Researcher: The target is antibiotic biosynthesis monooxygenase from an Acidimicrobiaceae bacterium: MLIVAGTINVDPADVPLLRAAAALMMAATHQEPGNIEYVFSVSVADPGNVQIFEIWESADDLEKHFTLPHMATFQSTLKELTITGRALHRYEVASSEPM

The starting nanobody, numbered sequentially, is: EVQLLESGGGLVQAGDSLRLSCAASGRTSSLYSMGWFRQAPGKEREFVAAIRLSYGNPYYADSVKGRFTISRDNAKNTVYLQMNSLKPEDTAIYYCAASEEDAYLFYWLEGEYKYWGQGTQVTVSS

Co-folded model of the target and the binder:
Amino acid sequence: MLIVAGTINVDPADVPLLRAAAALMMAATHQEPGNIEYVFSVSVADPGNVQIFEIWESADDLEKHFTLPHMATFQSTLKELTITGRALHRYEVASSEPM
Amino acid sequence: EVQLLESGGGLVQAGDSLRLSCAASGRTSSLYSMGWFRQAPGKEREFVAAIRLSYGNPYYADSVKGRFTISRDNAKNTVYLQMNSLKPEDTAIYYCAASEEDAYLFYWLEGEYKYWGQGTQVTVSS
Repeated sequence: MLIVAGTINVDPADVPLLRAAAALMMAATHQEPGNIEYVFSVSVADPGNVQIFEIWESADDLEKHFTLPHMATFQSTLKELTITGRALHRYEVASSEPM
Repeated sequence: EVQLLESGGGLVQAGDSLRLSCAASGRTSSLYSMGWFRQAPGKEREFVAAIRLSYGNPYYADSVKGRFTISRDNAKNTVYLQMNSLKPEDTAIYYCAASEEDAYLFYWLEGEYKYWGQGTQVTVSS
């Protein structure tokens, strides 16, 4: 089980375009076998700061995710944005339990 | 650490083909993707093509789609850029780049690539 988490920073003027593209991307990604969670969130304190949180059953599921048509469509939108920073990391989950 | 060595550059005429090679050496097992960027005089370096080494998925800049093909030979730790139908605007220094990053969301951004070659000149005359 893997977590992908972190942030991207975009020009705040690009956030409406990113939000529209991210909505379609999340909807399509939720249909993928092996996707547990896939969320983009905009920071209320910093509108250009976008939080990313993903949970995948396996590394192979994540690799397949990057080959799918909705990923290519999403990346086409990302190329139009002014990306001012990113800090994304992949985490291997040792254990997970409800609280 | 990883070293990258480009080869195959040269002077050609518009419409010609050219094949670039990039040989990786050192800790090549840590590499996840390799690609090509180019820089024309007076311009910023721009993305050309990339390939995921394990899966072979290629990515291309729109300006080269249909004309350029990236491929890999993992046994030789080498990637190739076949450049067909060359145009004067393809004139640039072509740099090989390599990444140890797992995520490819931003494959066109230079910041995704840790290792860089010295570059090979491609000149296309009209």

Modeller: All structures and changes in binding here are predictions, not measurements.

Researcher: What does R52N+Y59I do in the binder's CDR2 loop?

Modeller: Predicted binding is about the same, so the starting design remains the parent. N52 gives up arginine's salt bridge to target E63 and its packing against target F66, while Y59 had little contact to lose. That bridge appears dispensable in this parent.

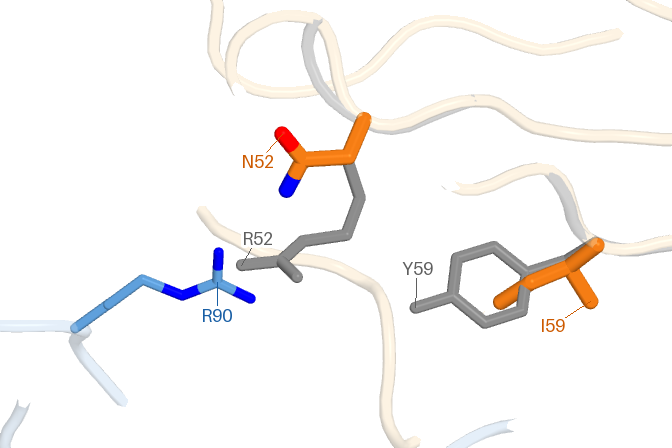
R52N+Y59I near target R90, with the old binder overlaid on the new pose, old side chains gray, new ones orange and target residues blue. In every panel, a dashed line is a polar contact in that particular model; a bond that most other predictions lack is treated as absent in the text.

Researcher: And Y59W+E112G, which extends to CDR3?

Modeller: Again, predicted binding hardly moves. W59 only grazes target Q75. Glycine removes the salt bridge to target R86, a loss perhaps offset by binder Y104 meeting target M71. Neither swap is kept.

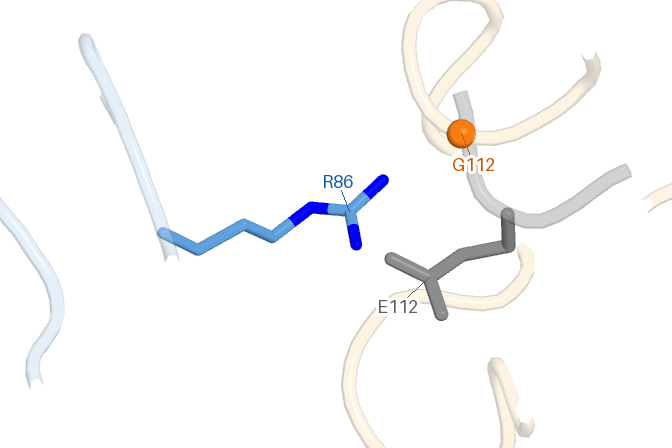
E112G beside target R86.

Researcher: What about D102E+Y107W, both in CDR3?

Modeller: Predicted binding stays level, and the parent stands. The longer acid still pairs with target R90. Tryptophan covers target Q75 and K79 as tyrosine did, with the hydrogen bond moving from K79 to Q75. Both swaps largely preserve the chemistry, and added CDR2 contacts bring no evident benefit.

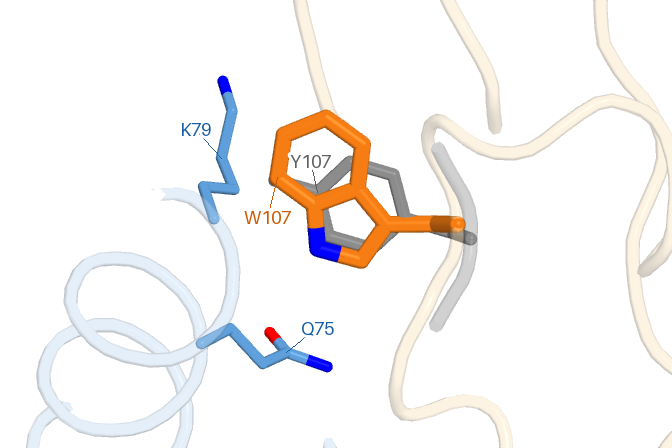
Y107W with target Q75 and K79.

Researcher: How does A103G+W108E fare in that loop?

Modeller: Predicted binding is far weaker, and the pair is dropped. No reliable pose emerges, so the new contacts are unknown. W108 lay against target Q75, L78 and K79. An acid may suit that partly greasy surface poorly, and glycine may loosen the loop.

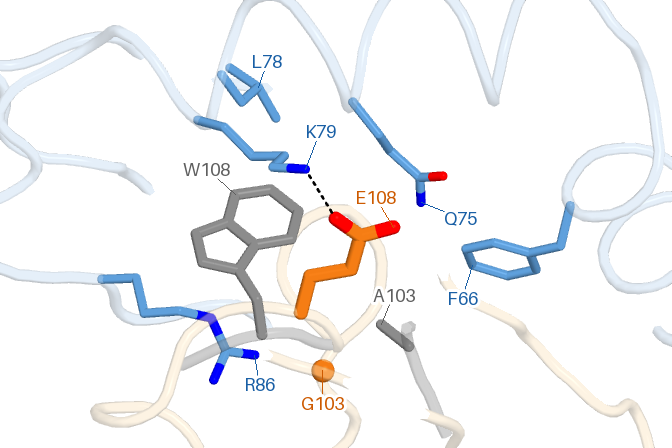
A103G+W108E with target F66, Q75, L78, K79 and R86.

Researcher: What comes of Y104H+E112D?

Modeller: Much stronger predicted binding, making this the new parent. H104 loses the backbone hydrogen bond to target Q75 and just brushes target F66, while the shorter D112 keeps the bridge to target R86. Binder S54 gains packing on target E63, and binder Y55 on target K64 and T67. The binder may sit better overall, but the swapped residues' own contacts don't explain the gain.

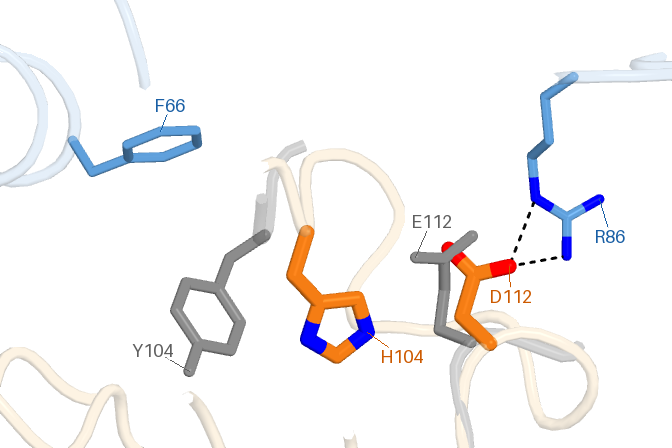
Y104H+E112D with target F66 and R86.

Researcher: From there, what does L105F+D112F do?

Modeller: It makes predicted binding far weaker and is discarded. F105 reaches target F74 but loses the backbone hydrogen bond to target Q75. F112 rests on target R86 without pairing with its charge, and several CDR2 contacts disappear. Since G112 was tolerated earlier, added bulk seems a likelier cause than the missing charge alone.

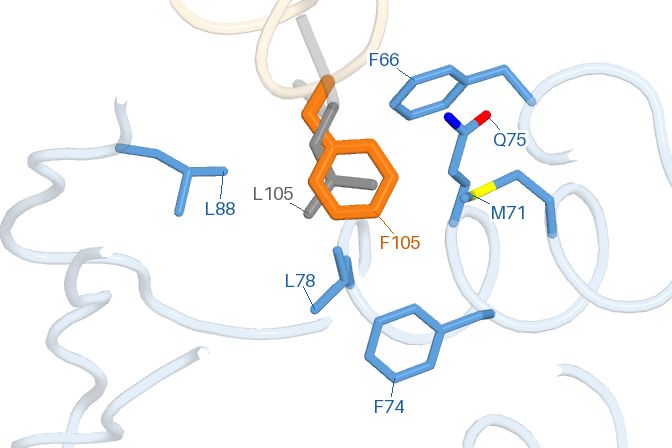
L105F among target F66, M71, F74, Q75 and L78.

Researcher: And the smaller side chains of F106L+W108F?

Modeller: Predicted binding is much weaker, so the parent stays. L106 retains target L78 and R86 but no longer reaches I8 or I83. F108 picks up target I83 while losing Q75, and CDR2 packing thins. The larger rings probably fill this surface better, though either swap could be responsible.

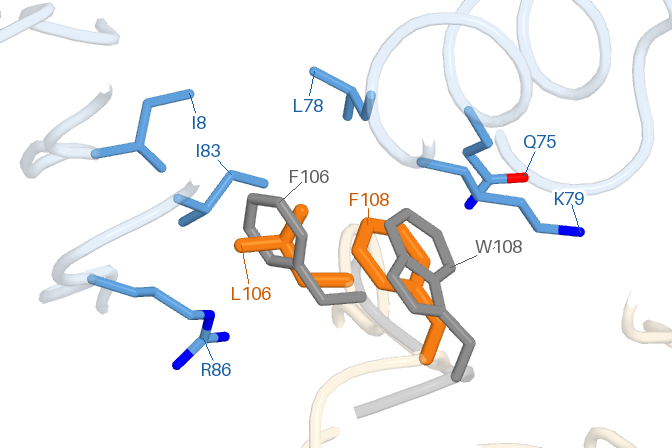
F106L+W108F with target I8, Q75, L78, K79, I83 and R86.

Researcher: Back in CDR2, what about S54R+N57V?

Modeller: Predicted binding is stronger, and both swaps join the parent. R54 still lies against target E63 and adds a salt bridge to target D60, a plausible match for this acidic stretch of helix. V57 stays on target T67, although it cannot make asparagine's hydrogen bond to the backbone of target F66.

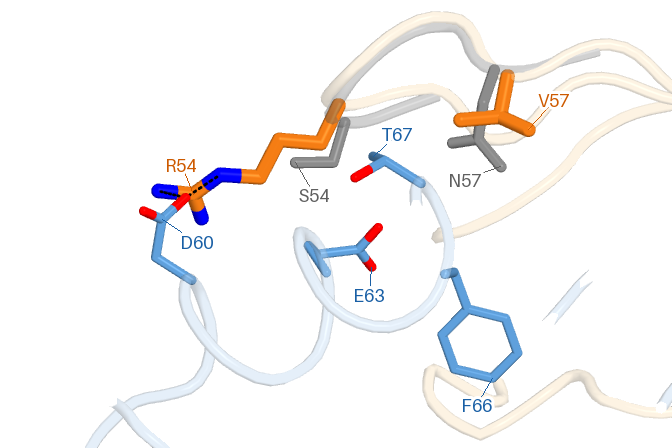
S54R+N57V with target D60, E63, F66 and T67.

Researcher: What happens with R52G+G111V?

Modeller: This step leaves predicted binding far weaker and isn't kept. G52 loses target E63 and F66, V111 finds no lasting contact, and binder R54 loses its bridge to target D60. Asparagine was tolerated at 52 in an earlier parent, so glycine may be unsettling CDR2, or valine straining CDR3.

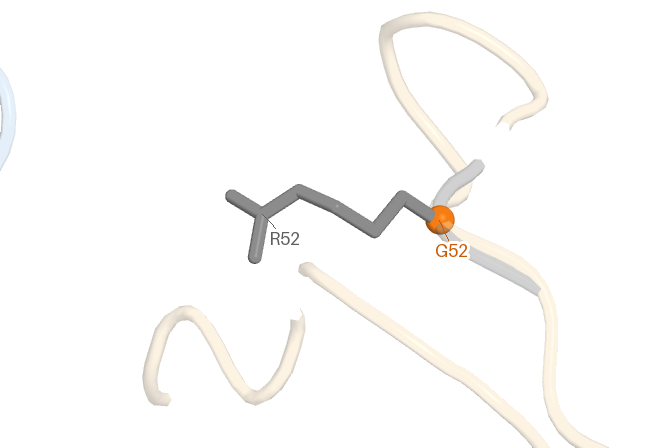
R52G, with the old binder overlaid on the new pose and no target residue near enough to draw.

Researcher: How about D102S+A103P in CDR3?

Modeller: The pair gives stronger predicted binding and is carried forward. S102 replaces the salt bridge to target R90 with a hydrogen bond. Where alanine only skimmed the surface, P103 nestles against target V4, L62 and F66, and binder L105 now meets F66 too. Proline may fill this hydrophobic patch and stiffen the loop, but its share can't be separated from serine's.

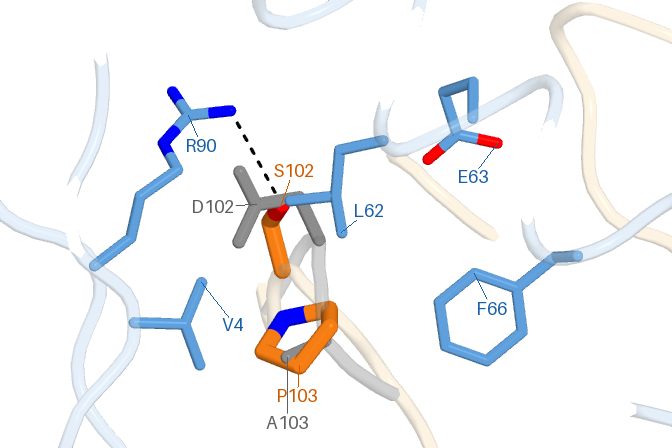
D102S+A103P with target V4, L62, E63, F66 and R90.

Researcher: What does V57A+L105V do to that parent?

Modeller: Predicted binding weakens, so neither stays. A57 scarcely reaches target T67. V105 keeps target F66 and the backbone hydrogen bond to Q75, but loses packing on M71, Q75 and L78. Both side chains may simply be too short.

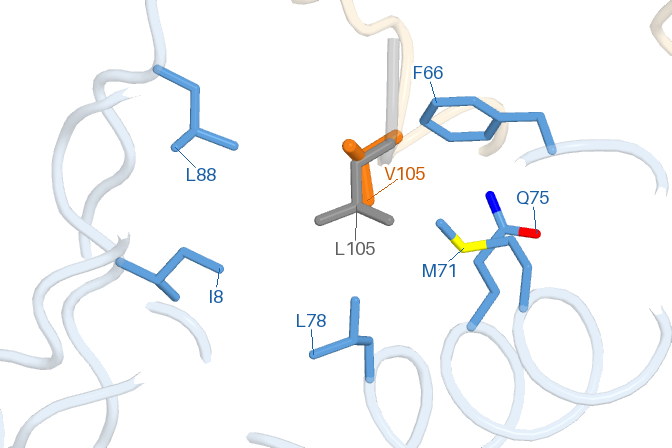
L105V among target F66, M71, Q75 and L78.

Researcher: And R52G+W108R?

Modeller: Far weaker predicted binding, leaving the parent unchanged. There is no trustworthy pose to inspect. The swaps remove the arginine paired with target E63 and the ring lying on target L78 and K79, and arginine at 108 might also be repelled by that lysine.

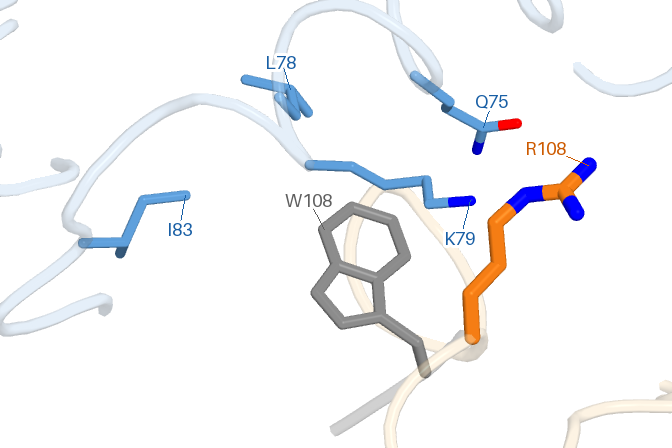
W108R with target Q75, L78, K79 and I83.

Researcher: What about Y32L+L105S, which brings in CDR1?

Modeller: Predicted binding is weaker, and both are set aside. L32 cannot make tyrosine's hydrogen bond to target R90, and binder S102 loses its own. Small, polar S105 holds only target F66, letting go of M71, Q75 and L78. Polar and hydrophobic losses may both contribute.

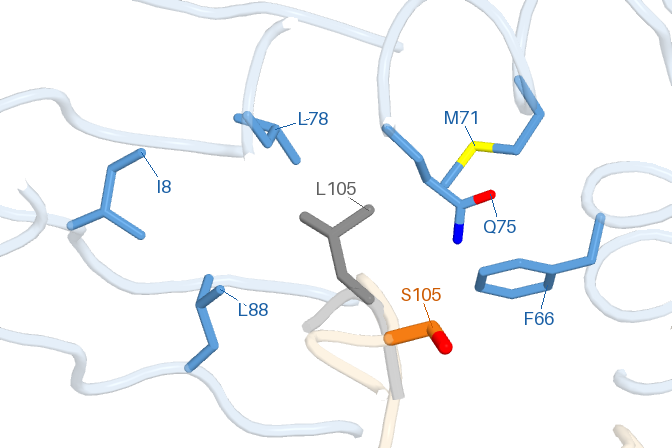
L105S among target F66, M71, Q75 and L78.

Researcher: How does Y55H+P103V compare?

Modeller: Its predicted binding is weaker than the parent's, so it is dropped. H55 keeps target E63 and T67 but loses D60 and K64, and binder R54's salt bridge goes too. V103 misses target L62. Tyrosine's reach and proline's shape probably fit better.

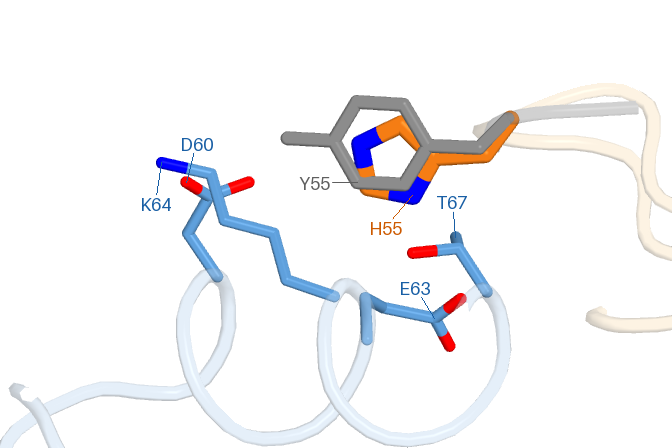
Y55H with target D60, E63, K64 and T67.

Researcher: And Y55N+L105I?

Modeller: Predicted binding comes out weaker, and the parent holds. N55 forms hydrogen bonds with target E63 but abandons D60 and K64. I105 keeps most of leucine's contacts, except target M71. The new hydrogen bonds apparently don't make up for the lost packing.

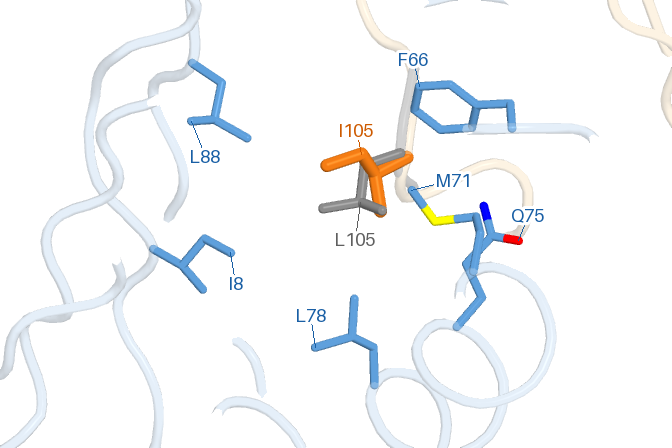
L105I among target F66, M71, Q75 and L78.

Researcher: What follows from P103R+G111S?

Modeller: Weaker predicted binding, so neither is adopted. R103 gains a salt bridge to target E54 and a hydrogen bond to target Y38, and S111 bonds to target R86. However, proline's packing on target V4 and L62 is gone, as is binder L109's on R86. Placing a charge in that hydrophobic patch may cost more than it returns.

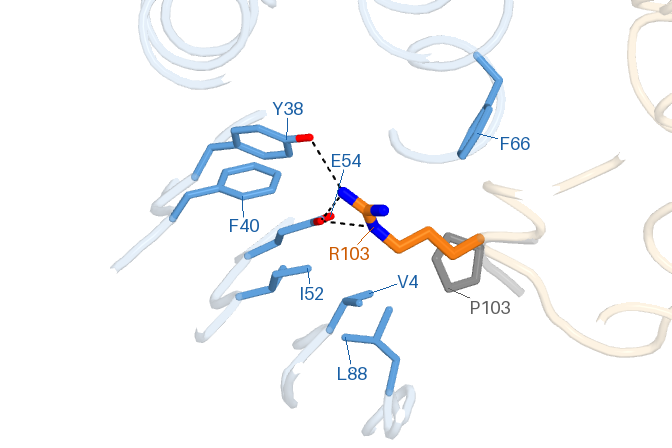
P103R with target V4, Y38, E54 and F66.

Researcher: What about R54K+Y55G?

Modeller: Predicted binding is weaker, and the parent is retained. Lysine preserves the bridge to target D60, but glycine gives up nearly all of tyrosine's contact with that helix, making it the likelier cause. Binder Y32 and S102 also lose their hydrogen bonds to target R90.

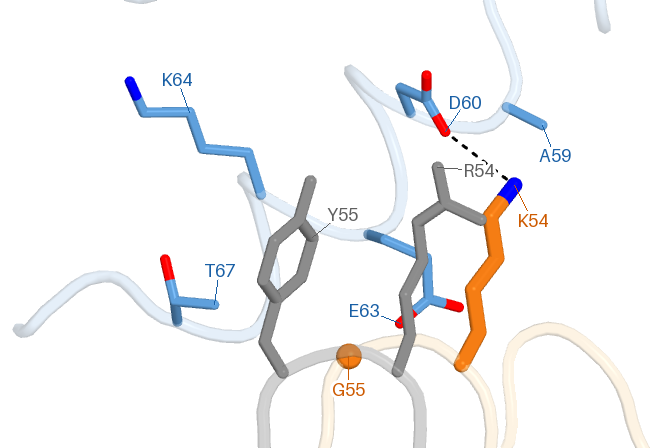
R54K+Y55G with target A59, D60, E63, K64 and T67.

Researcher: Which design is best overall?

Modeller: The one carrying Y104H+E112D, S54R+N57V and D102S+A103P, with far stronger predicted binding than the start and a confidently modelled interface: EVQLLESGGGLVQAGDSLRLSCAASGRTSSLYSMGWFRQAPGKEREFVAAIRLRYGVPYYADSVKGRFTISRDNAKNTVYLQMNSLKPEDTAIYYCAASEESPHLFYWLEGDYKYWGQGTQVTVSS

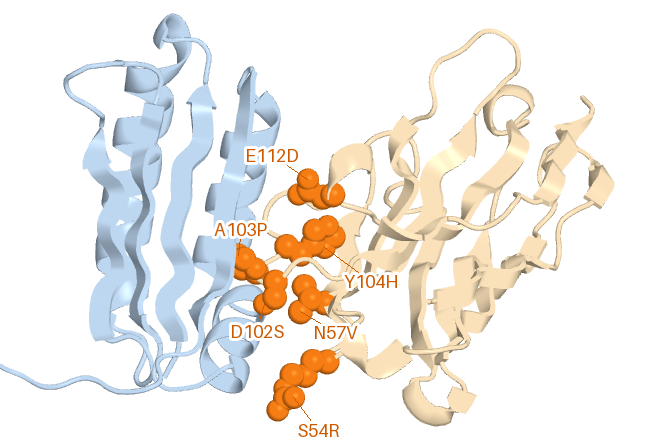
The final complex, with the target pale blue, the binder pale orange and side chains that differ from the start as orange spheres.

Researcher: So what does this target want from a binder?

Modeller: Every step pairs two swaps, so single-position preferences are inferences. The predictions favor a closely fitted hydrophobic CDR3: proline at 103 against target V4, L62 and F66, leucine at 105 reaching target M71 and L78, phenylalanine at 106 reaching target I8 and I83, and tryptophan at 108 over target L78 and K79.

In CDR2, they favor arginines at 52 and 54 facing target E63 and D60, tyrosine at 55 along the same helix, and valine at 57 on target T67. Target R90 is served by hydrogen bonds from binder Y32 and S102, and target R86 by a short acid at 112, favored together with binder H104. Binder positions 59 and 107 appear more tolerant.

The predictions argue against glycine at binder 52, smaller residues at 55, 106 or 108, reshaping L105, bulk at 112, and charge at 103 or 108. Extra polar contacts are not favored when they come at the expense of packing.